# Substitutions in an antibody Fv against a DUF7662 domain

The target, a DUF7662 domain-containing protein from Caulobacteraceae: MGKYDPLRDYLRRQQAGEFELTFAEIERKLGALLPNSANRPQWWTNVTDPSGSNVQREAWRAAGFEAFLVAGRDRVRFRRVQ

The starting Fv: VH: QVQLKESGPGLVAPSQSLSITCTVSGFSLTDYRVNWVRQPPGKGLEWLGMISSIEIKAYNSALKSRLSISKDNSKSQVFLKMNSLHTDDTARYYCARIQMMTLAYWGQGTTLTVSS VL: DIQMTQSPASLSASVGETVTITCRASGNIDGQLAWYQQKQGKSPQLLVYYADKLLDGVPSRFSGSGSGTQYSLKINSLQPEDFGSYYCQHNEDYPWTFGGGTKLEIK

Predicted complex (target, then binder):
Amino acid sequence: MGKYDPLRDYLRRQQAGEFELTFAEIERKLGALLPNSANRPQWWTNVTDPSGSNVQREAWRAAGFEAFLVAGRDRVRFRRVQ
Amino acid sequence: QVQLKESGPGLVAPSQSLSITCTVSGFSLTDYRVNWVRQPPGKGLEWLGMISSIEIKAYNSALKSRLSISKDNSKSQVFLKMNSLHTDDTARYYCARIQMMTLAYWGQGTTLTVSS
Amino acid sequence: DIQMTQSPASLSASVGETVTITCRASGNIDGQLAWYQQKQGKSPQLLVYYADKLLDGVPSRFSGSGSGTQYSLKINSLQPEDFGSYYCQHNEDYPWTFGGGTKLEIK
């Protein structure tokens, strides 16, 4: 059971092709806190980072989404890529 | 103005339980995370745990089985409980609020002595 | 969990000297590192966040640097008010941990 599996499963159940979640909503779904790096847009990009964390990216990518940090807020936009 | 103030029992016997209260003002517990840190006399800082605005909690891994953090948003209070006290739990206990995901605001701390 | 190894544990220096304190993380913390100063009998005070950003009001003789797992705090031209204890802390994923501290004493 990976830390981000609950987010993947939640995203797989969504019908909408685009929506937003706050950090608090994401943390509630995970039952765990996001790392401080999640405040950086790069943490949410779909580009694999060989020197950083990629397990979170695999969660929304496996659900068929990409993610974007909404500028100036602790909100994340999820958009279906399929 | 952001302020945090710890209050606790001062002296507790070994094997008993501790309850320390952090009373905050100048901000809402529905908006900010609060962390607990302790410092034994003459020693370094040890992070104990935190409670988020939505009551997600994280704890020091070595102490997790003995710690419980809770809060009452309406009273602006955060509570630290620790069970099965040892003499090496003697320390100054602080609560702190984050800013920019760092511990920018600290209380003055309250001393706990664990002794027979 | 990420462990922070801070060195040296103690340091004696004279006013006017330059000193460097180092911290090593047991895993990548991606610049999520803070430095705190604690004067005797007082609560810790934040000096540096995000590894190299000084909190407003902190004198420019302090500077933080580092990336990945290696970080340092440099204090140029030490002043009498700089003596005390210094702690690093990673603030990446929970749980957070502090370094063991550095006690900076006047020689």

Every structure and outcome here came from computation rather than experiment. Heavy- and light-chain residues carry the prefixes H: and L: and are numbered sequentially along each chain; target residues have no prefix.

The starting site ran from a helix bearing A24, E27 and R28, through a loop containing L33, to a short helix beginning at N36. H:R33, H:M50, H:S52, H:I56 and L:Y94 surrounded L33, while H:I54 lay against A24 and R28. L:N91 and L:E92 hydrogen-bonded to N36, and L:D30 and L:D93 formed salt bridges with R40 and K3, respectively.

## L:D30H and L:Y94F

Given L:D30H and L:Y94F, the model expected essentially unaltered binding. Histidine packed against R40, losing the salt bridge and backbone hydrogen bond, while phenylalanine met L33 as tyrosine had. Neither the carboxylate nor the hydroxyl seemed essential here. The starting design stayed.

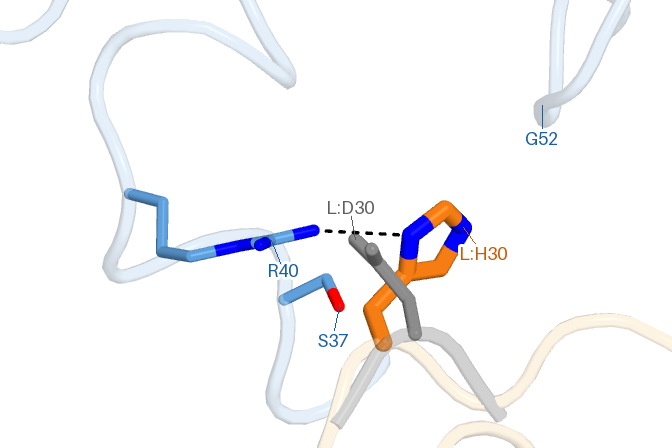
L:D30H near S37, R40 and G52, with the old side chain gray, the new one orange and target residues blue. These views use one predicted model apiece and draw its polar contacts as dashes; the text goes by what most predictions agree on, which may be fewer bonds.

## H:S52T and H:I54N

Put simply, H:S52T with H:I54N was predicted to make the Fv stick less tightly. The model could not place this mutant reliably. Branching beside L33, or lost hydrophobic contact with A24 and R28, might have contributed, but the two could not be separated.

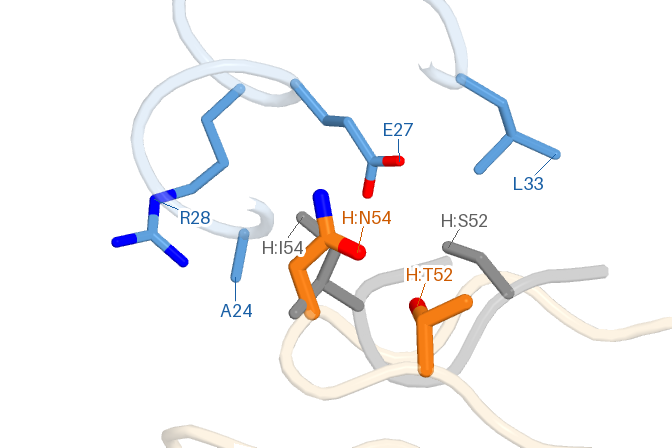
H:S52T and H:I54N with A24, E27, R28 and L33.

## H:S52Y and H:I54R

The H:S52Y and H:I54R changes were about neutral for predicted binding and were not kept. Tyrosine still packed on L33, but arginine found no lasting partner. The Fv shifted: H:M50 left L33 and H:I56 left E27 and A32, while H:D31 and H:Y32 reached A24 and H:D31 paired with R28. These gains apparently offset the losses.

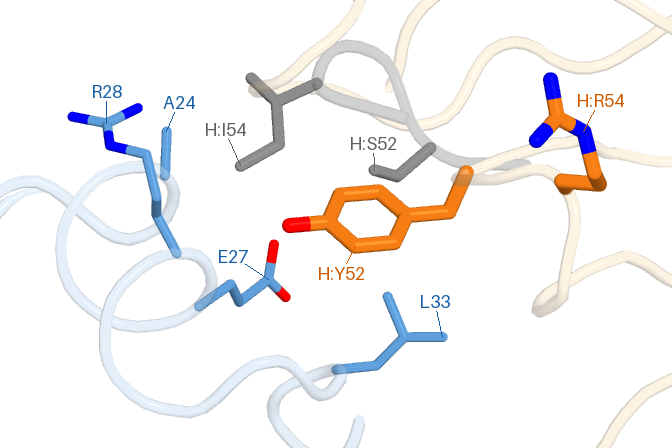
H:S52Y and H:I54R with A24, E27, R28 and L33.

## H:I56W and L:N91R

Given H:I56W and L:N91R, the model expected diminished binding, and it settled on no clear complex. H:I56 had fitted against E27, A32 and L33, and the backbone of L:N91 had bonded to N36. Either larger side chain could have crowded its site.

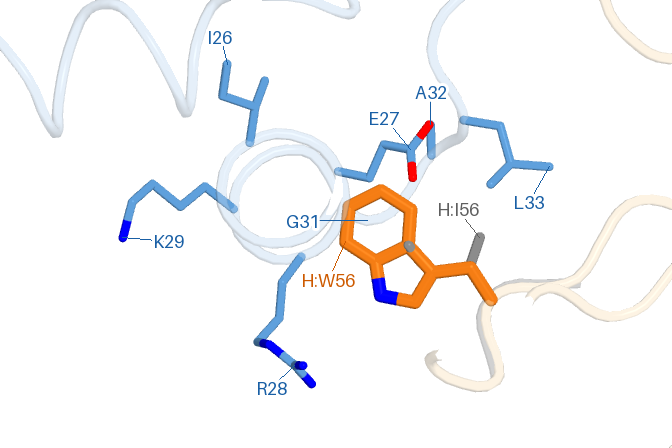
H:I56W laid onto the earlier pose, near E27, R28, A32 and L33.

## H:E55D and L:W96Y

In the prediction, H:E55D with L:W96Y made the Fv stick more tightly, and this became the best design so far. Neither heavy-chain acid engaged the target consistently, nor had the tryptophan. Tyrosine, however, hydrogen-bonded to N36, whose amide suits a hydroxyl partner, and L:D30 gained a bond to S37. The tyrosine was the likelier contributor, though it was not tested alone.

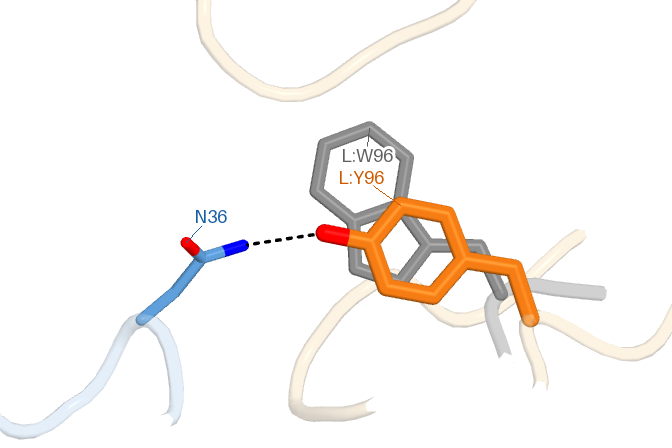
L:W96Y beside N36.

## H:R33I and L:Q32R

The H:R33I and L:Q32R changes badly hurt predicted binding, leaving no dependable pose. H:R33 had packed on L33 and L:Q32 on N36. Isoleucine may have lacked the necessary reach, or the new arginine may have been repelled by nearby R40.

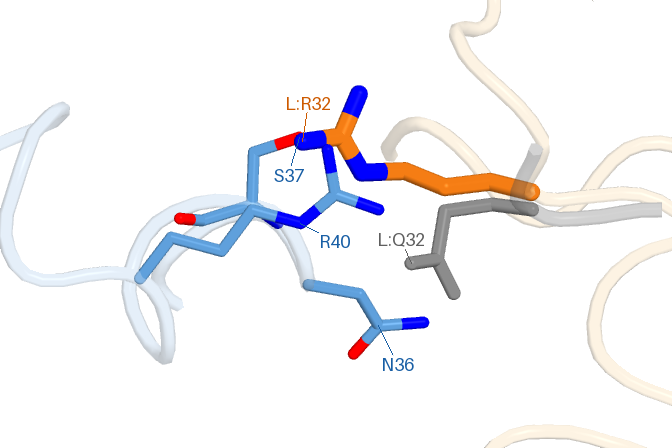
L:Q32R laid onto the earlier pose, near N36, S37 and R40.

## L:N91T and L:Y96L

Given L:N91T and L:Y96L, the model expected weaker binding. Threonine preserved the backbone bond to N36, but leucine could not replace the tyrosine's hydrogen bond, and L:D30 lost S37. The contacts gained with L:Y96 had thus vanished, supporting a role for its hydroxyl.

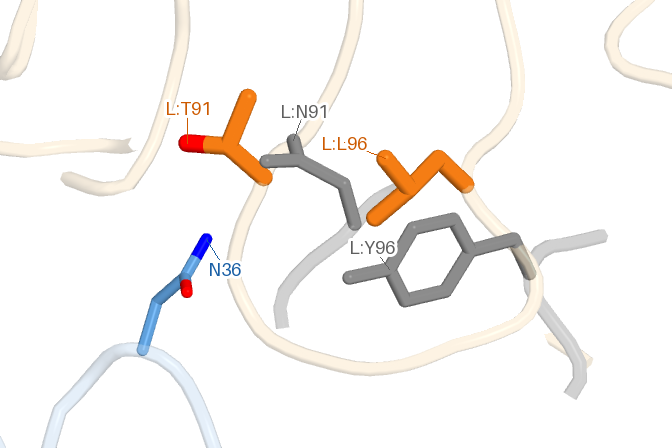
L:N91T and L:Y96L beside N36.

## H:M101Q and L:E92D

With H:M101Q and L:E92D, the Fv was predicted to stick much as before. Glutamine kept the packing on N36 and added a hydrogen bond through its backbone. Aspartate retained the bonds to N36 and S37 and made further contact with the N36 backbone. The extra bonding brought no evident benefit, perhaps because burying polar groups costs hydration, and neither substitution was kept.

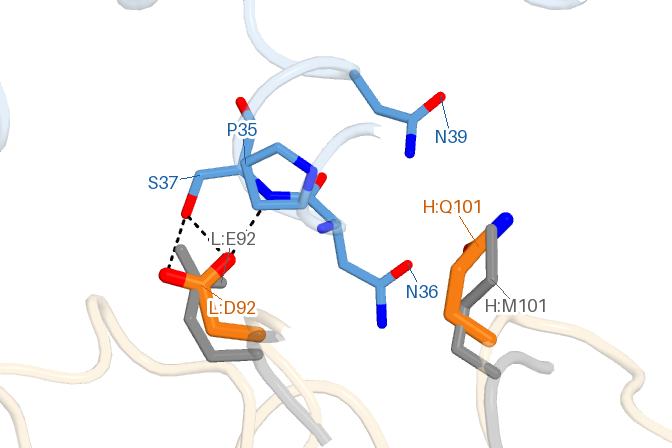
H:M101Q and L:E92D with P35, N36, S37 and N39.

## L:D30S and L:Y94F

The L:D30S and L:Y94F changes hurt modelled binding. Serine kept the backbone bond to R40 but lost the salt bridge and the bond to S37; phenylalanine still packed on L33. L:Y96 also let go of N36, and L:N28 of the S51 backbone. A new H:R33 salt bridge with E27 apparently could not offset this wider loosening.

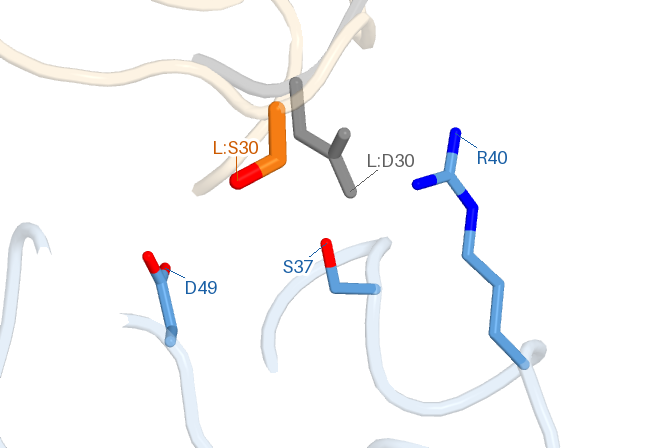
L:D30S near S37, R40 and D49.

## H:S52K and L:Y96F

Given H:S52K and L:Y96F, the model expected greatly diminished binding and found no convincing arrangement. Phenylalanine lacked the hydroxyl that bonded to N36, and lysine brought charge beside hydrophobic L33. Size alone was an unlikely explanation at H:52, where tyrosine had been accommodated.

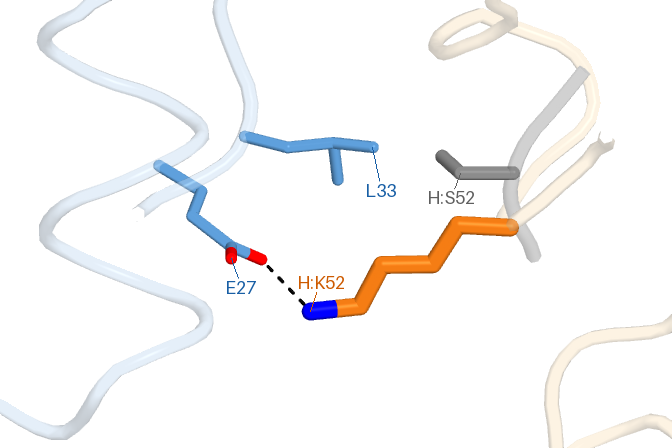
H:S52K near E27 and L33.

## H:M50L and H:I56E

Put simply, H:M50L with H:I56E was predicted to loosen the grip severely. No reliable complex emerged. Both original residues had packed on L33, with H:I56 also covering E27, G31 and A32. A carboxylate on a greasy patch beside E27 seemed the more likely culprit, although leucine's branching could also have mattered.

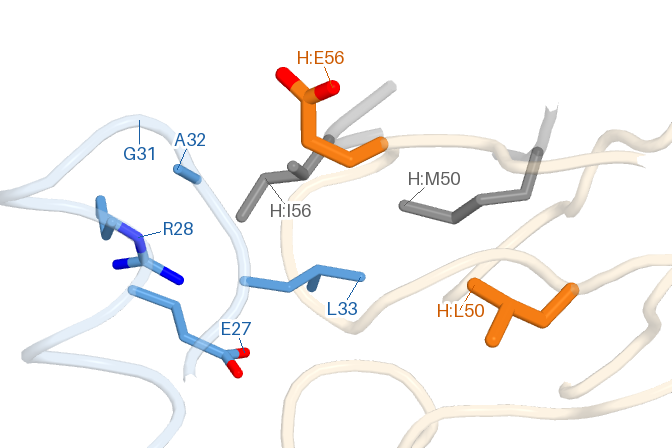
H:M50L and H:I56E with E27, R28, G31, A32 and L33.

## H:I54V and L:D30H

The H:I54V and L:D30H changes sharply hurt predicted binding, and the pose became uncertain. Valine shortened the side chain resting on R28, while histidine replaced the acid that held S37 and R40. L:D30H had been tolerated earlier, but with a different partner and before the S37 bond existed, so valine could not simply be blamed.

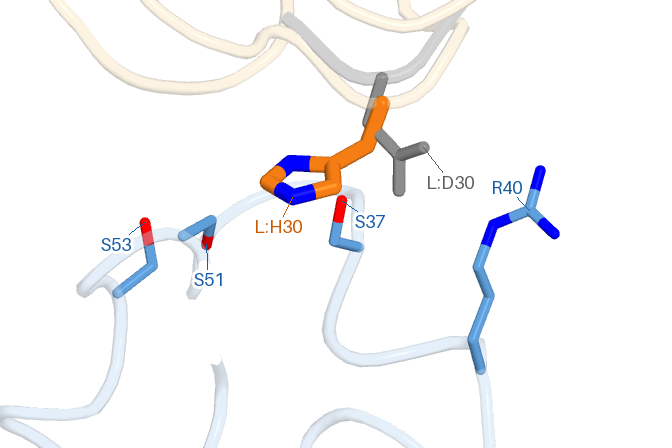
L:D30H near S37, R40, S51 and S53.

## L:D30N and L:D93N

Given L:D30N and L:D93N, the model expected greatly improved binding, making this the best design so far. L:N30 kept only the backbone bond to R40, and L:N93 gave up K3 and P35, merely grazing N36.

Those local losses did not explain the gain, but the Fv had also moved. The H:T30 backbone now bonded to R28, H:D31 paired with R28 and H:R33 with E27, while H:M50 and H:S52 left L33 and H:I56 left E27. Neutralizing the two acids may have freed the Fv to sit better against the helix.

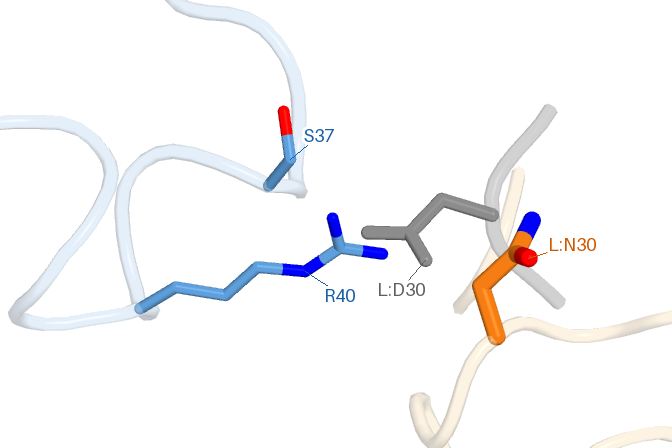
L:D30N near S37 and R40.

## L:N30M and L:Q32M

By the model's account, L:N30M with L:Q32M made the Fv stick far less tightly. L:M30 kept the backbone bond to R40, but L:M32 traded glutamine's hydrogen bond to N39 for packing on N36 and R40. The Fv shifted again, regaining older contacts through H:M50 and L:E92 while H:T30 and H:D31 lost R28 and H:I54 lost A32. The light-chain amides may have helped hold the newer pose.

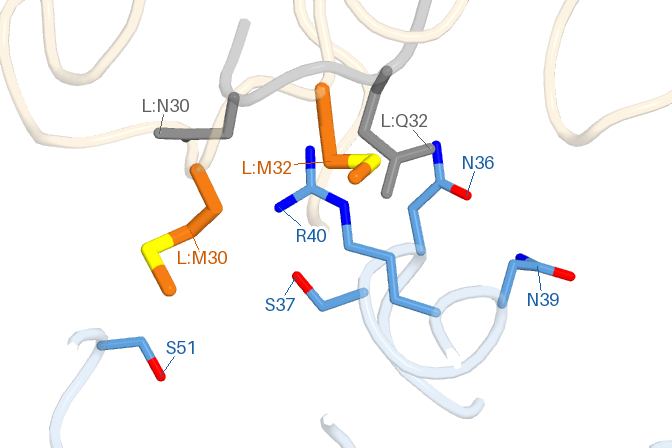
L:N30M and L:Q32M with N36, S37, N39, R40 and S51.

## H:A58E and L:E92Y

The H:A58E and L:E92Y changes helped predicted binding and were carried forward. H:58 had no stable contact before or after, and L:Y92 only brushed N36, as the glutamate had in this pose. H:Y32 gained packing on D74, while contacts of H:D31 with R28, H:I54 with L33 and L:N30 with R40 disappeared. The contacts offered no clear explanation.

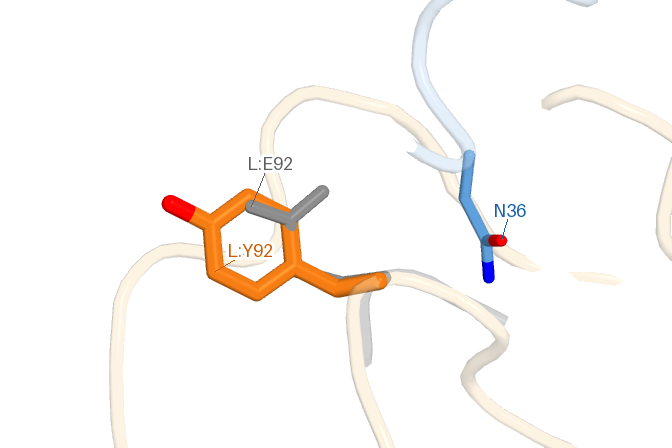
L:E92Y beside N36.

## H:M100V and L:N93K

Given H:M100V and L:N93K, the model expected much weaker binding. Methionine had stretched across N39, L69, G72, R73 and D74, with backbone bonds to N39 and D74. Valine kept only the G72 packing and the D74 bond. H:Y32 also lost D74, though L:Q32 gained packing on N36. Since L:N93 had hardly any contact to lose, the shortened H:100 was the likelier cause, but lysine's charge could have contributed.

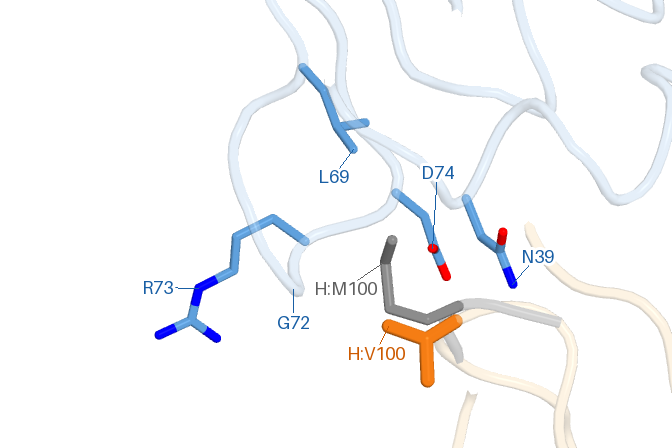
H:M100V with N39, L69, G72, R73 and D74.

## The resulting design and the target's preferences

The best design overall carried H:E55D, H:A58E, L:D30N, L:E92Y, L:D93N and L:W96Y. It had a confidently modelled interface and far better predicted binding than the start.

Its sequence: VH: QVQLKESGPGLVAPSQSLSITCTVSGFSLTDYRVNWVRQPPGKGLEWLGMISSIDIKEYNSALKSRLSISKDNSKSQVFLKMNSLHTDDTARYYCARIQMMTLAYWGQGTTLTVSS VL: DIQMTQSPASLSASVGETVTITCRASGNINGQLAWYQQKQGKSPQLLVYYADKLLDGVPSRFSGSGSGTQYSLKINSLQPEDFGSYYCQHNYNYPYTFGGGTKLEIK

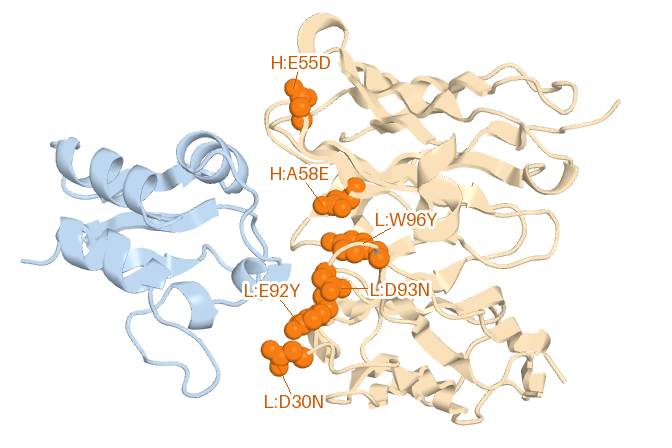
The final complex, with the target pale blue, the Fv pale orange and side chains differing from the start as orange spheres.

The predictions favored a long, flexible hydrophobic side chain at H:100, spanning N39, L69 and the G72–D74 loop, flanked by H:Q99 bonding to the G72 backbone and H:M101 packing on F23, N36 and N39. They favored isoleucines at H:54 and H:56 over the surface from E27 to L33, and arginine at H:33, which paired with E27, packed on L33 and bonded to the L34 backbone. H:T30 bonded to R28, while H:Y32 and L:Y50 covered D74 and R40.

Around N36 and N39, the predictions favored neutral hydrogen-bonding partners: the L:Y96 hydroxyl, the L:Q32 amide and the L:N91 backbone. Asparagines together at L:30 and L:93 did better than the acids, despite the lost salt bridges.

Because substitutions came in pairs, the warnings remain tentative. The predictions argued against shortening H:100, removing the L:96 hydroxyl, replacing H:R33 or L:Q32, and putting bulk or negative charge at H:56.